Designing a minibinder against a Roseibacillus rhodanese domain-containing protein

The starting design is a 75-residue minibinder that lays one of its strands alongside a strand of its target, a rhodanese domain-containing protein from Roseibacillus. All structures and binding outcomes here are computed, and none has been measured.

Target sequence: MISSLPDPDRSMKELLREFPSARRALFADFHIGGCQSCAFSEEDTLAEVCRQHELAVTAVQETILRSHEQEQALLVPPLSLKEEMRKENPPLLVDVRTREEHEAVALPGSQLLTESTLGALTASDPTARIILYDHTGKTVLDQVSWFRGHGLKETFALAGGIDAYAREADPSLPRYRLELD

Starting design: MVERAEVELPEILPGLAFLRVIFYDENDRVLLERELFLNASNFEEYEFDPEEGSVTFYFGGRPDRYYFNRRIRLQ

Structure prediction before any mutation:
């Protein structure tokens, strides 16, 4: 249920690797980072950053943990999605990658996100369960935030993207990489 | 060869989700266009790096990088 509290003696570099959501949360709640004048050294510990900003370490730890738990709650593991797709009312799968990627390989039954398909989604059932996916799951949560902020509150993301899905849930689906031409 | 990139910001702001990026050759001919779904409400700036082959978008201090010199290789 509860993840370990962020270690105050860990460098900010290591901490942000473990808790990627913390960068945005620290700026939003405490104005830490986000601009160059508010920046911290990646080598600073969390405790040092808190001292520099005259903040209680426990308050900052709680924000980091809460944002991480909120982010994890938006992620759907590949095997869970596979099970959902087998049910009578599966979620809507929406591909936020490029058209070229979609045409090369896509989750079966998924639709590419375009202005047209977004318009259709926002004009339909606002309670629909929507699963967004990208290649590896690294950037998709920004799009989840947009969907939820615009009324599509049952929007989630595929953990690890189509790459994790092909690896873990459907080996018939090709994996791919983006190579320099 | 891509020599220049231009980001078209939508006329309707804020909250528009899509940015258009237009890539030009040395003669200002359009080589390709891409429509990127990004949360434009916090858009700060973009950076074109022709050596890396990327455009980086900055949203509230978070970069989101698009590579235009990559091709898809099925495994």
């Amino acid at each position: 249920m509860i993840s370990s509290l962020p270690d105050p003696d860990r460098s900010m570099k290591e901490l942000l690797r473990e808790f990627p959501s913390a960068r945005r949360a620290l700026f939003a709640d405490f104005h830490i980072g986000g601009c160059q004048s508010c920046a911290f050294s990646e080598e600073d510990t969390l405790a040092e950053v808190c001292r520099q900003h005259e903040l209680a370490v426990t308050a900052v730890q709680e924000t980091i943990l809460r944002s991480h738990e909120q982010e994890q709650a938006l992620l759907v593991p590949p095997l869970s999605l596979k099970e959902e797709m087998r049910k009578e009312n599966p979620p809507l799968l929406v591909d936020v990658r490029t058209r070229e990627e979609h045409e090369a390989v896509a989750l079966p039954g998924s639709q590419l996100l375009t202005e047209s398909t977004l318009g259709a989604l926002t004009a339909s059932d606002p309670t629909a369960r929507i699963i967004l996916y990208d290649h590896t799951g690294k950037t998709v949560l920004d799009q989840v935030s947009w969907f939820r902020g615009h009324g599509l509150k049952e929007t989630f993301a595929l953990a690890g993207g189509i790459d994790a899905y092909a690896r873990e849930a459907d080996p018939s689906l090709p994996r791919y990489r983006l190579e320099l031409d | 060869m891509v020599e220049r990139a231009e980001v078209e910001l939508p006329e309707i702001l804020p909250g528009l989700a899509f940015l258009r990026v237009i890539f030009y050759d040395e003669n200002d001919r359009v080589l390709l266009e891409r429509e990127l779904f990004l949360n434009a409400s916090n858009f700060e700036e973009y950076e074109f790096d022709p050596e890396e082959g990327s455009v980086t978008f900055y949203f509230g201090g978070r970069p989101d990088r698009y590579y235009f010199n990559r091709r898809i290789r099925l495994q």

Binder residues N69, R71, R73 and Q75 form backbone hydrogen bonds along target R175 to D181, while binder I72 nestles against target E100, E101, A104 and Y176. Binder F18 and F37 meet the surface around target L113, binder R34 forms a salt bridge with target E100, and the backbone of binder G15 bonds to target W146. Each mutant is made from, and compared with, the best design so far, called the parent sequence. Residues belong to the binder unless identified as the target's.

1. F18R replaces a ring that rests against target L113, T114, E115 and L118. If tested, this mutant should come out far ahead of the parent sequence. R18 only grazes target E115, but I12 now reaches that residue and L36 meets target R97 and T98. F37 loses its packing against target Q143, and N69 its bond to target D181. Removing the ring may let neighbouring side chains settle better, with a positive charge suiting the nearby glutamate. F18R is carried forward.

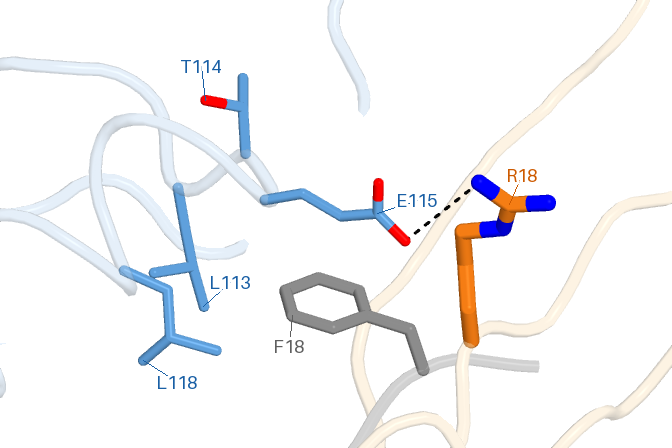
F18R, with the old side chain in gray, the new one in orange, and target L113, T114, E115 and L118 in blue. Each close-up shows one of several predicted models, with close polar atoms joined by dashes; some don't hold up in repeat predictions, and the text doesn't count them.

2. L13G/R34K/R62K/R73Y alters L13, against target L118 and W146; R34, salt-bridged to target E100; R62, against target R23; and R73, beside target R177 and E179. Binding is predicted to be much poorer. G13 and K34 keep only glancing contacts and K62 has no steady partner, although Y73 preserves the strand pairing. The lost leucine packing and salt bridge are plausible causes, but their effects cannot be separated.

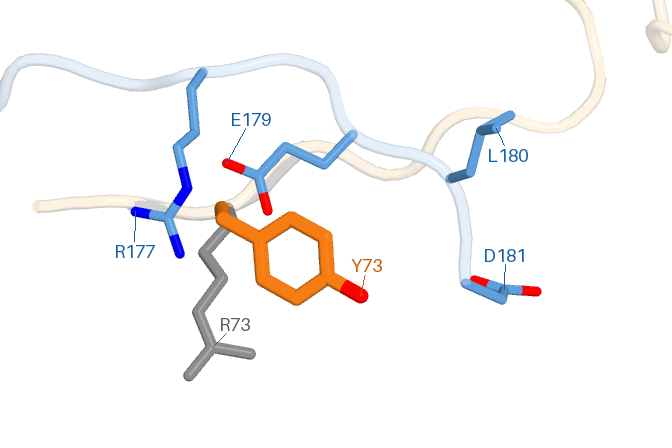
R73Y beside target R177, E179, L180 and D181.

3. D64Q/Y66I removes a negative charge near target D142 and a ring touching target T139. These substitutions lower the predicted affinity. Q64 brushes target T139, I66 makes no lasting contact, and R62 leaves target R23. Lost packing may outweigh any relief of charge repulsion.

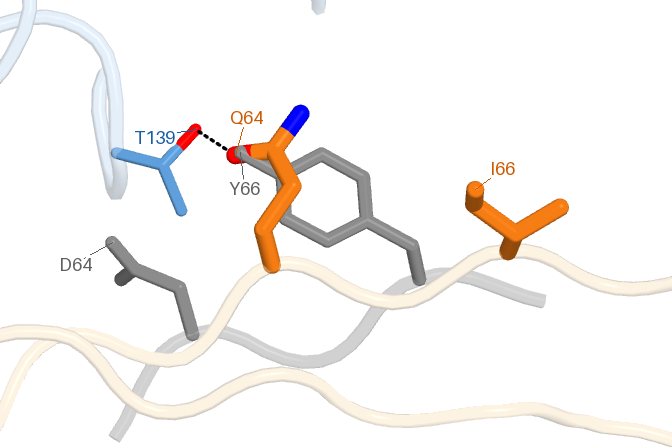
D64Q/Y66I near target T139, with the old binder laid onto the new pose.

4. I12V shortens a loop side chain that touches target E115. The computed verdict is an impaired binder. V12 no longer holds that contact, and L36 comes away from target R97 and T98. In this parent sequence, the extra carbon of isoleucine may help seat the surrounding surface.

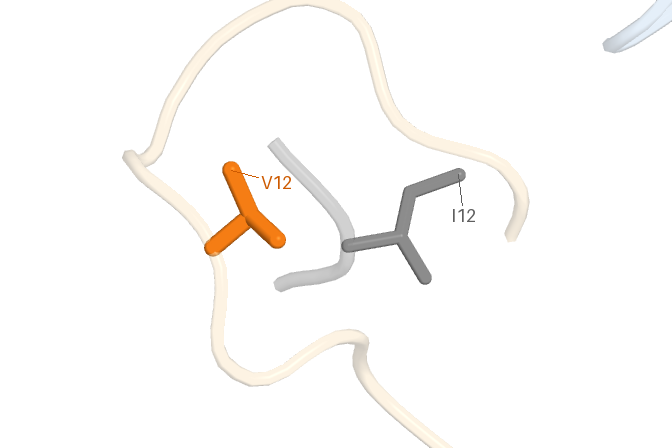
I12V, with the old binder laid onto the new pose and no target residue close enough to draw.

5. L13M/L16M replaces two leucines that touch target W146, with L13 also meeting target L118. With both swapped in, the design is expected to bind more strongly. M13 keeps its partners and adds target T122, while M16 adds target L118. Longer, flexible side chains probably fit this largely hydrophobic patch more fully. Both substitutions join the parent sequence.

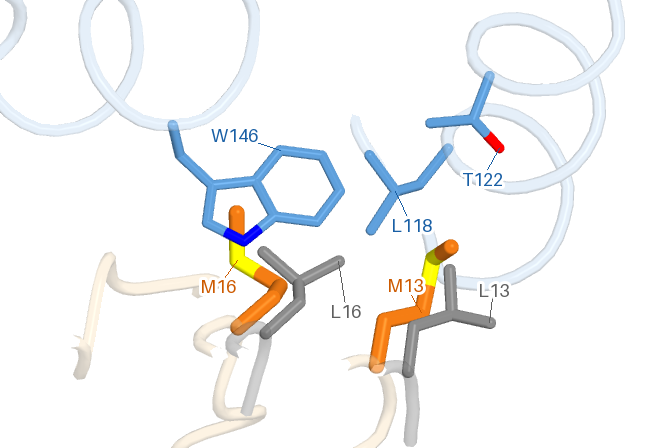
L13M/L16M with target L118, T122 and W146.

6. F37N/G60Y changes F37, which lies across target L113, T114 and E115 and bonds through its backbone to target Q143, and G60, which skims target R23, F27 and G34. Set against the parent sequence, the mutant is a far weaker binder in the model. No reliable bound arrangement emerges, so new contacts cannot be read. A small polar amide probably replaces the ring poorly, though the added tyrosine may also interfere.

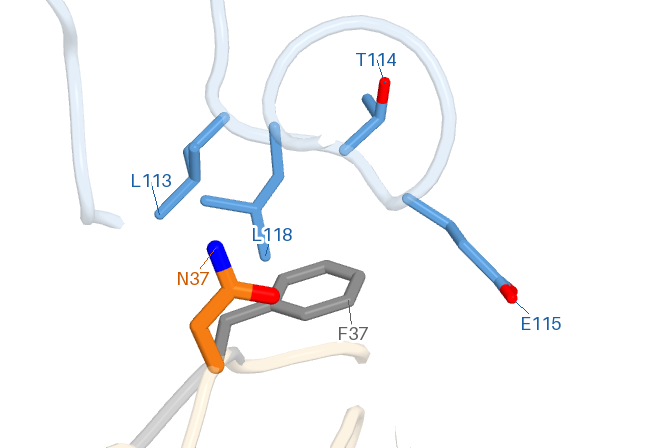
F37N laid onto the earlier design's pose, with target L113, T114, E115 and L118.

7. M16L/R71K restores leucine against target L118 and W146 and exchanges the arginine that forms a salt bridge with target D181. If tested, it should fall behind the parent sequence. Both new residues keep the old partners, while M13 loses target T122. The contacts explain little beyond that indirect change.

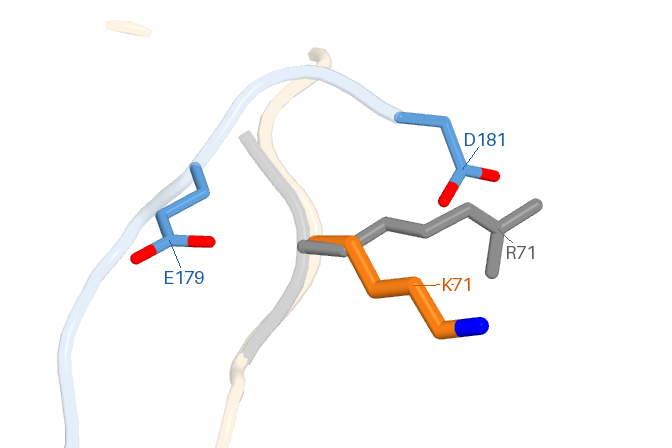
R71K with target E179 and D181.

8. F37M changes only the ring lying across target L113, T114 and E115. Binding is expected to be far poorer, and the binder can no longer be placed with confidence. This isolates position 37 as important. Methionine is also hydrophobic, so the flat, rigid shape of phenylalanine seems to matter.

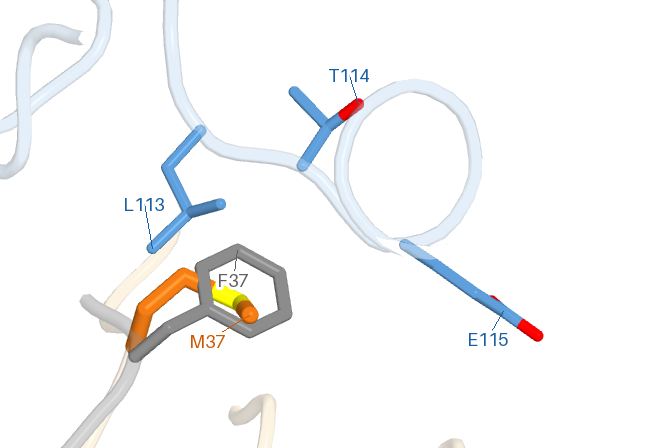
F37M with target L113, T114 and E115.

9. L19A/L38I/G60R/P63V alters residues with little direct contact: L38 grazes target Q143, G60 skims target R23, F27 and G34, and the others have no steady partner. The substitutions sharply decrease the modelled affinity. R60 settles against target F27 and G34, but hydrogen bonds from G15 to target W146 and from N39 to target D142 disappear. Changes to the binder's own packing or backbone shape may be responsible.

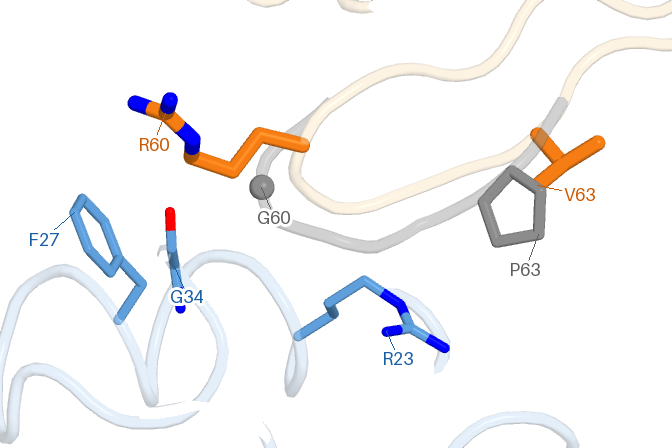
G60R/P63V with target R23, F27 and G34.

10. G15F/M16I/R34K/L36M changes G15 and M16 at target W146, R34 at target T98 and E100, and L36 at target R97 and T98. The prediction is a severely impaired binder. The pose shifts: F15 loses the backbone bond, I16 trades target L118 for H150, and M36 disengages. K34 gives up the salt bridge and bonds to the backbone of target V96 and R97. Disturbing both patches together probably unseats the binder.

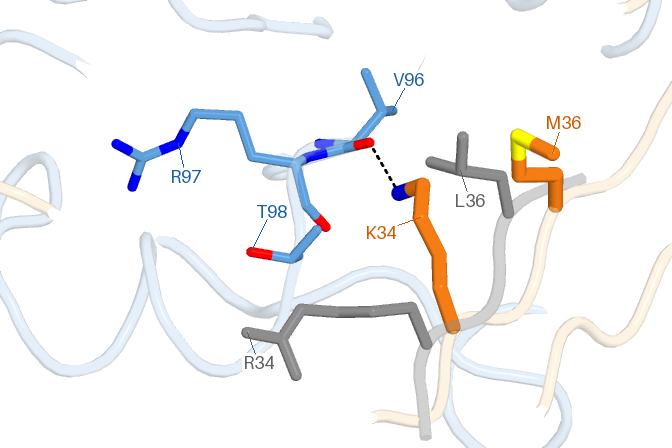
R34K/L36M with target V96, R97 and T98, the old binder laid onto the new pose.

11. L36M alone replaces the leucine against target R97 and T98. With methionine swapped in, the design ends up a weaker predicted binder. M36 only brushes target V96 and T98, suggesting that compact, branched leucine fits this site better.

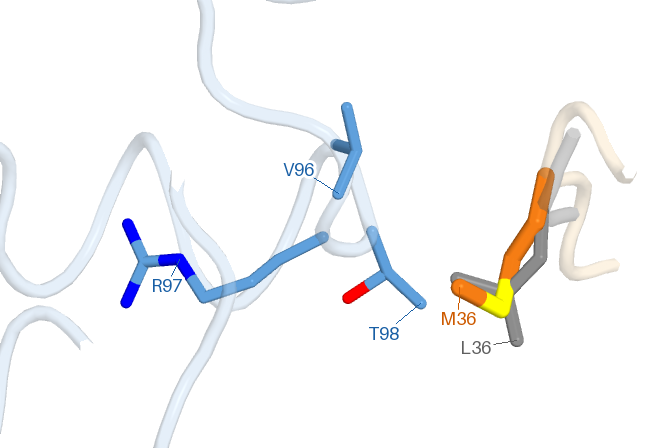
L36M with target V96, R97 and T98.

12. G15N/R18S changes the glycine bonded to target W146 and the arginine grazing target E115. The mutant is computed to bind far more weakly than the parent sequence. N15 touches target W146 without the backbone bond, S18 has no steady contact, and I12 and M13 lose their hold on target E115, L118 and T122. A side chain at position 15 may distort the loop, though losing the arginine could also contribute.

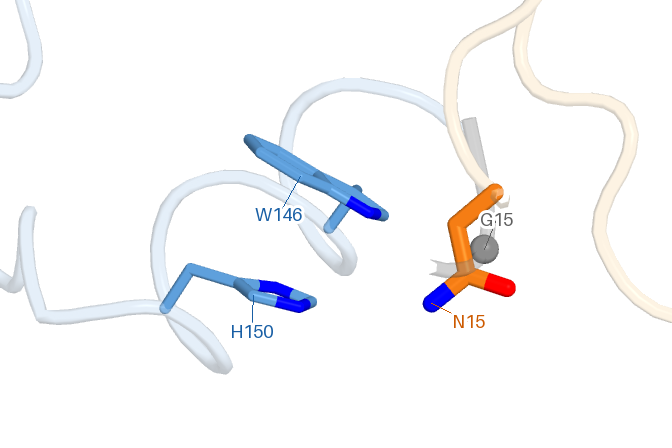
G15N with target W146 and H150.

13. I12V/D64Q/R70E/R71H alters I12, against target E115; D64, near target D142; R70, along target L178 to L180; and R71, salt-bridged to target D181. If tested, it should come out ahead of the parent sequence. H71 loses the salt bridge but adds hydrogen bonds to target E179, and E70 still touches target L178 and L180. Y67 and N69 gain target L180, and N69 regains its bond to target D181, although G15 loses its bond to target W146. V12 here keeps target E115, and Q64 removes a like-charge pairing. A closer fit along the strand may explain the gain. All four are carried forward, including I12V and D64Q, which earlier appeared in weaker predicted binders.

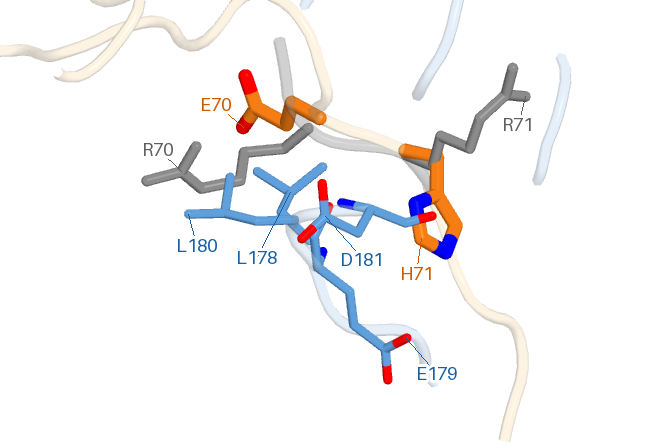
R70E/R71H with target L178, E179, L180 and D181.

14. G53E/H71P changes a glycine with no steady target contact and the histidine paired with target E179. Binding is predicted to be much poorer, with no trustworthy pose. Proline lacks a backbone amide hydrogen and probably disrupts the strand pairing, although E53 could also disturb the fold.

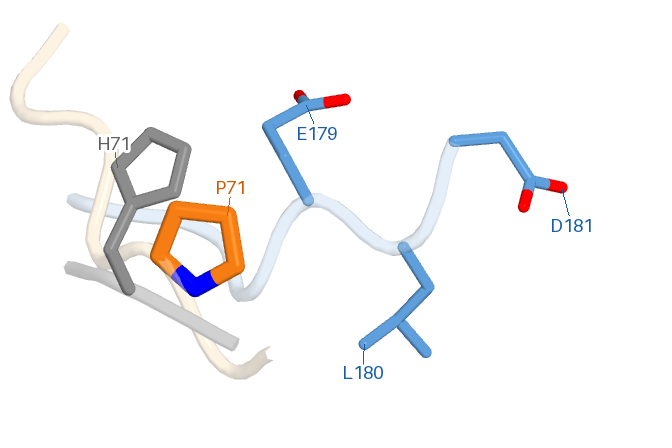
H71P with target E179, L180 and D181.

15. M16F/F37I/N69Q/E70V changes M16 at target L118 and W146, F37 at target L113 to E115, N69 at target L180 and D181, and E70 at target L178 and L180. Together they greatly decrease the expected affinity, and no dependable complex emerges. Loss of the F37 ring is a likely cause, given the F37M result, but the other substitutions may contribute.

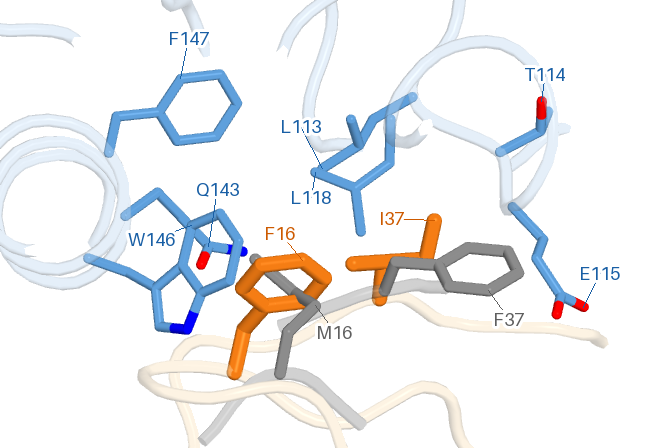
M16F/F37I laid onto the earlier design's pose, with target L113, T114, E115, L118, Q143, W146 and F147.

The best design is mutant 13, which carries I12V/L13M/L16M/F18R/D64Q/R70E/R71H. It is predicted to bind far better than the starting design, with a confidently modelled interface.

Final design: MVERAEVELPEVMPGMARLRVIFYDENDRVLLERELFLNASNFEEYEFDPEEGSVTFYFGGRPQRYYFNEHIRLQ

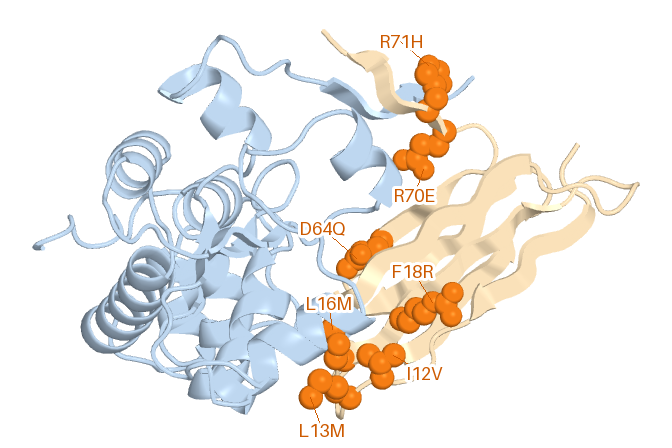
The final complex, with the target in pale blue, the binder in pale orange, and side chains that differ from the start as orange spheres.

Against this target, the predictions favor unbroken backbone pairing between binder positions 69 to 75 and target R175 to D181. Along that stretch, hydrophobic I72 fills the site by target A104 and Y176, while H71 and R73 offer hydrogen bonds and positive charge to target E179. Elsewhere they favor phenylalanine at 37 against target L113 to E115, arginine over phenylalanine at 18, and flexible methionines at 13 and 16 around target L118 and W146. Leucine at 36 suits target T98, and arginine at 34 maintains the salt bridge to target E100.

The clearest changes to avoid are removing the F37 ring and placing methionine at 36. On the less direct evidence of combined substitutions, the predictions also disfavor glycine at 13, a side chain at 15, lysine at 34 and proline in the pairing strand.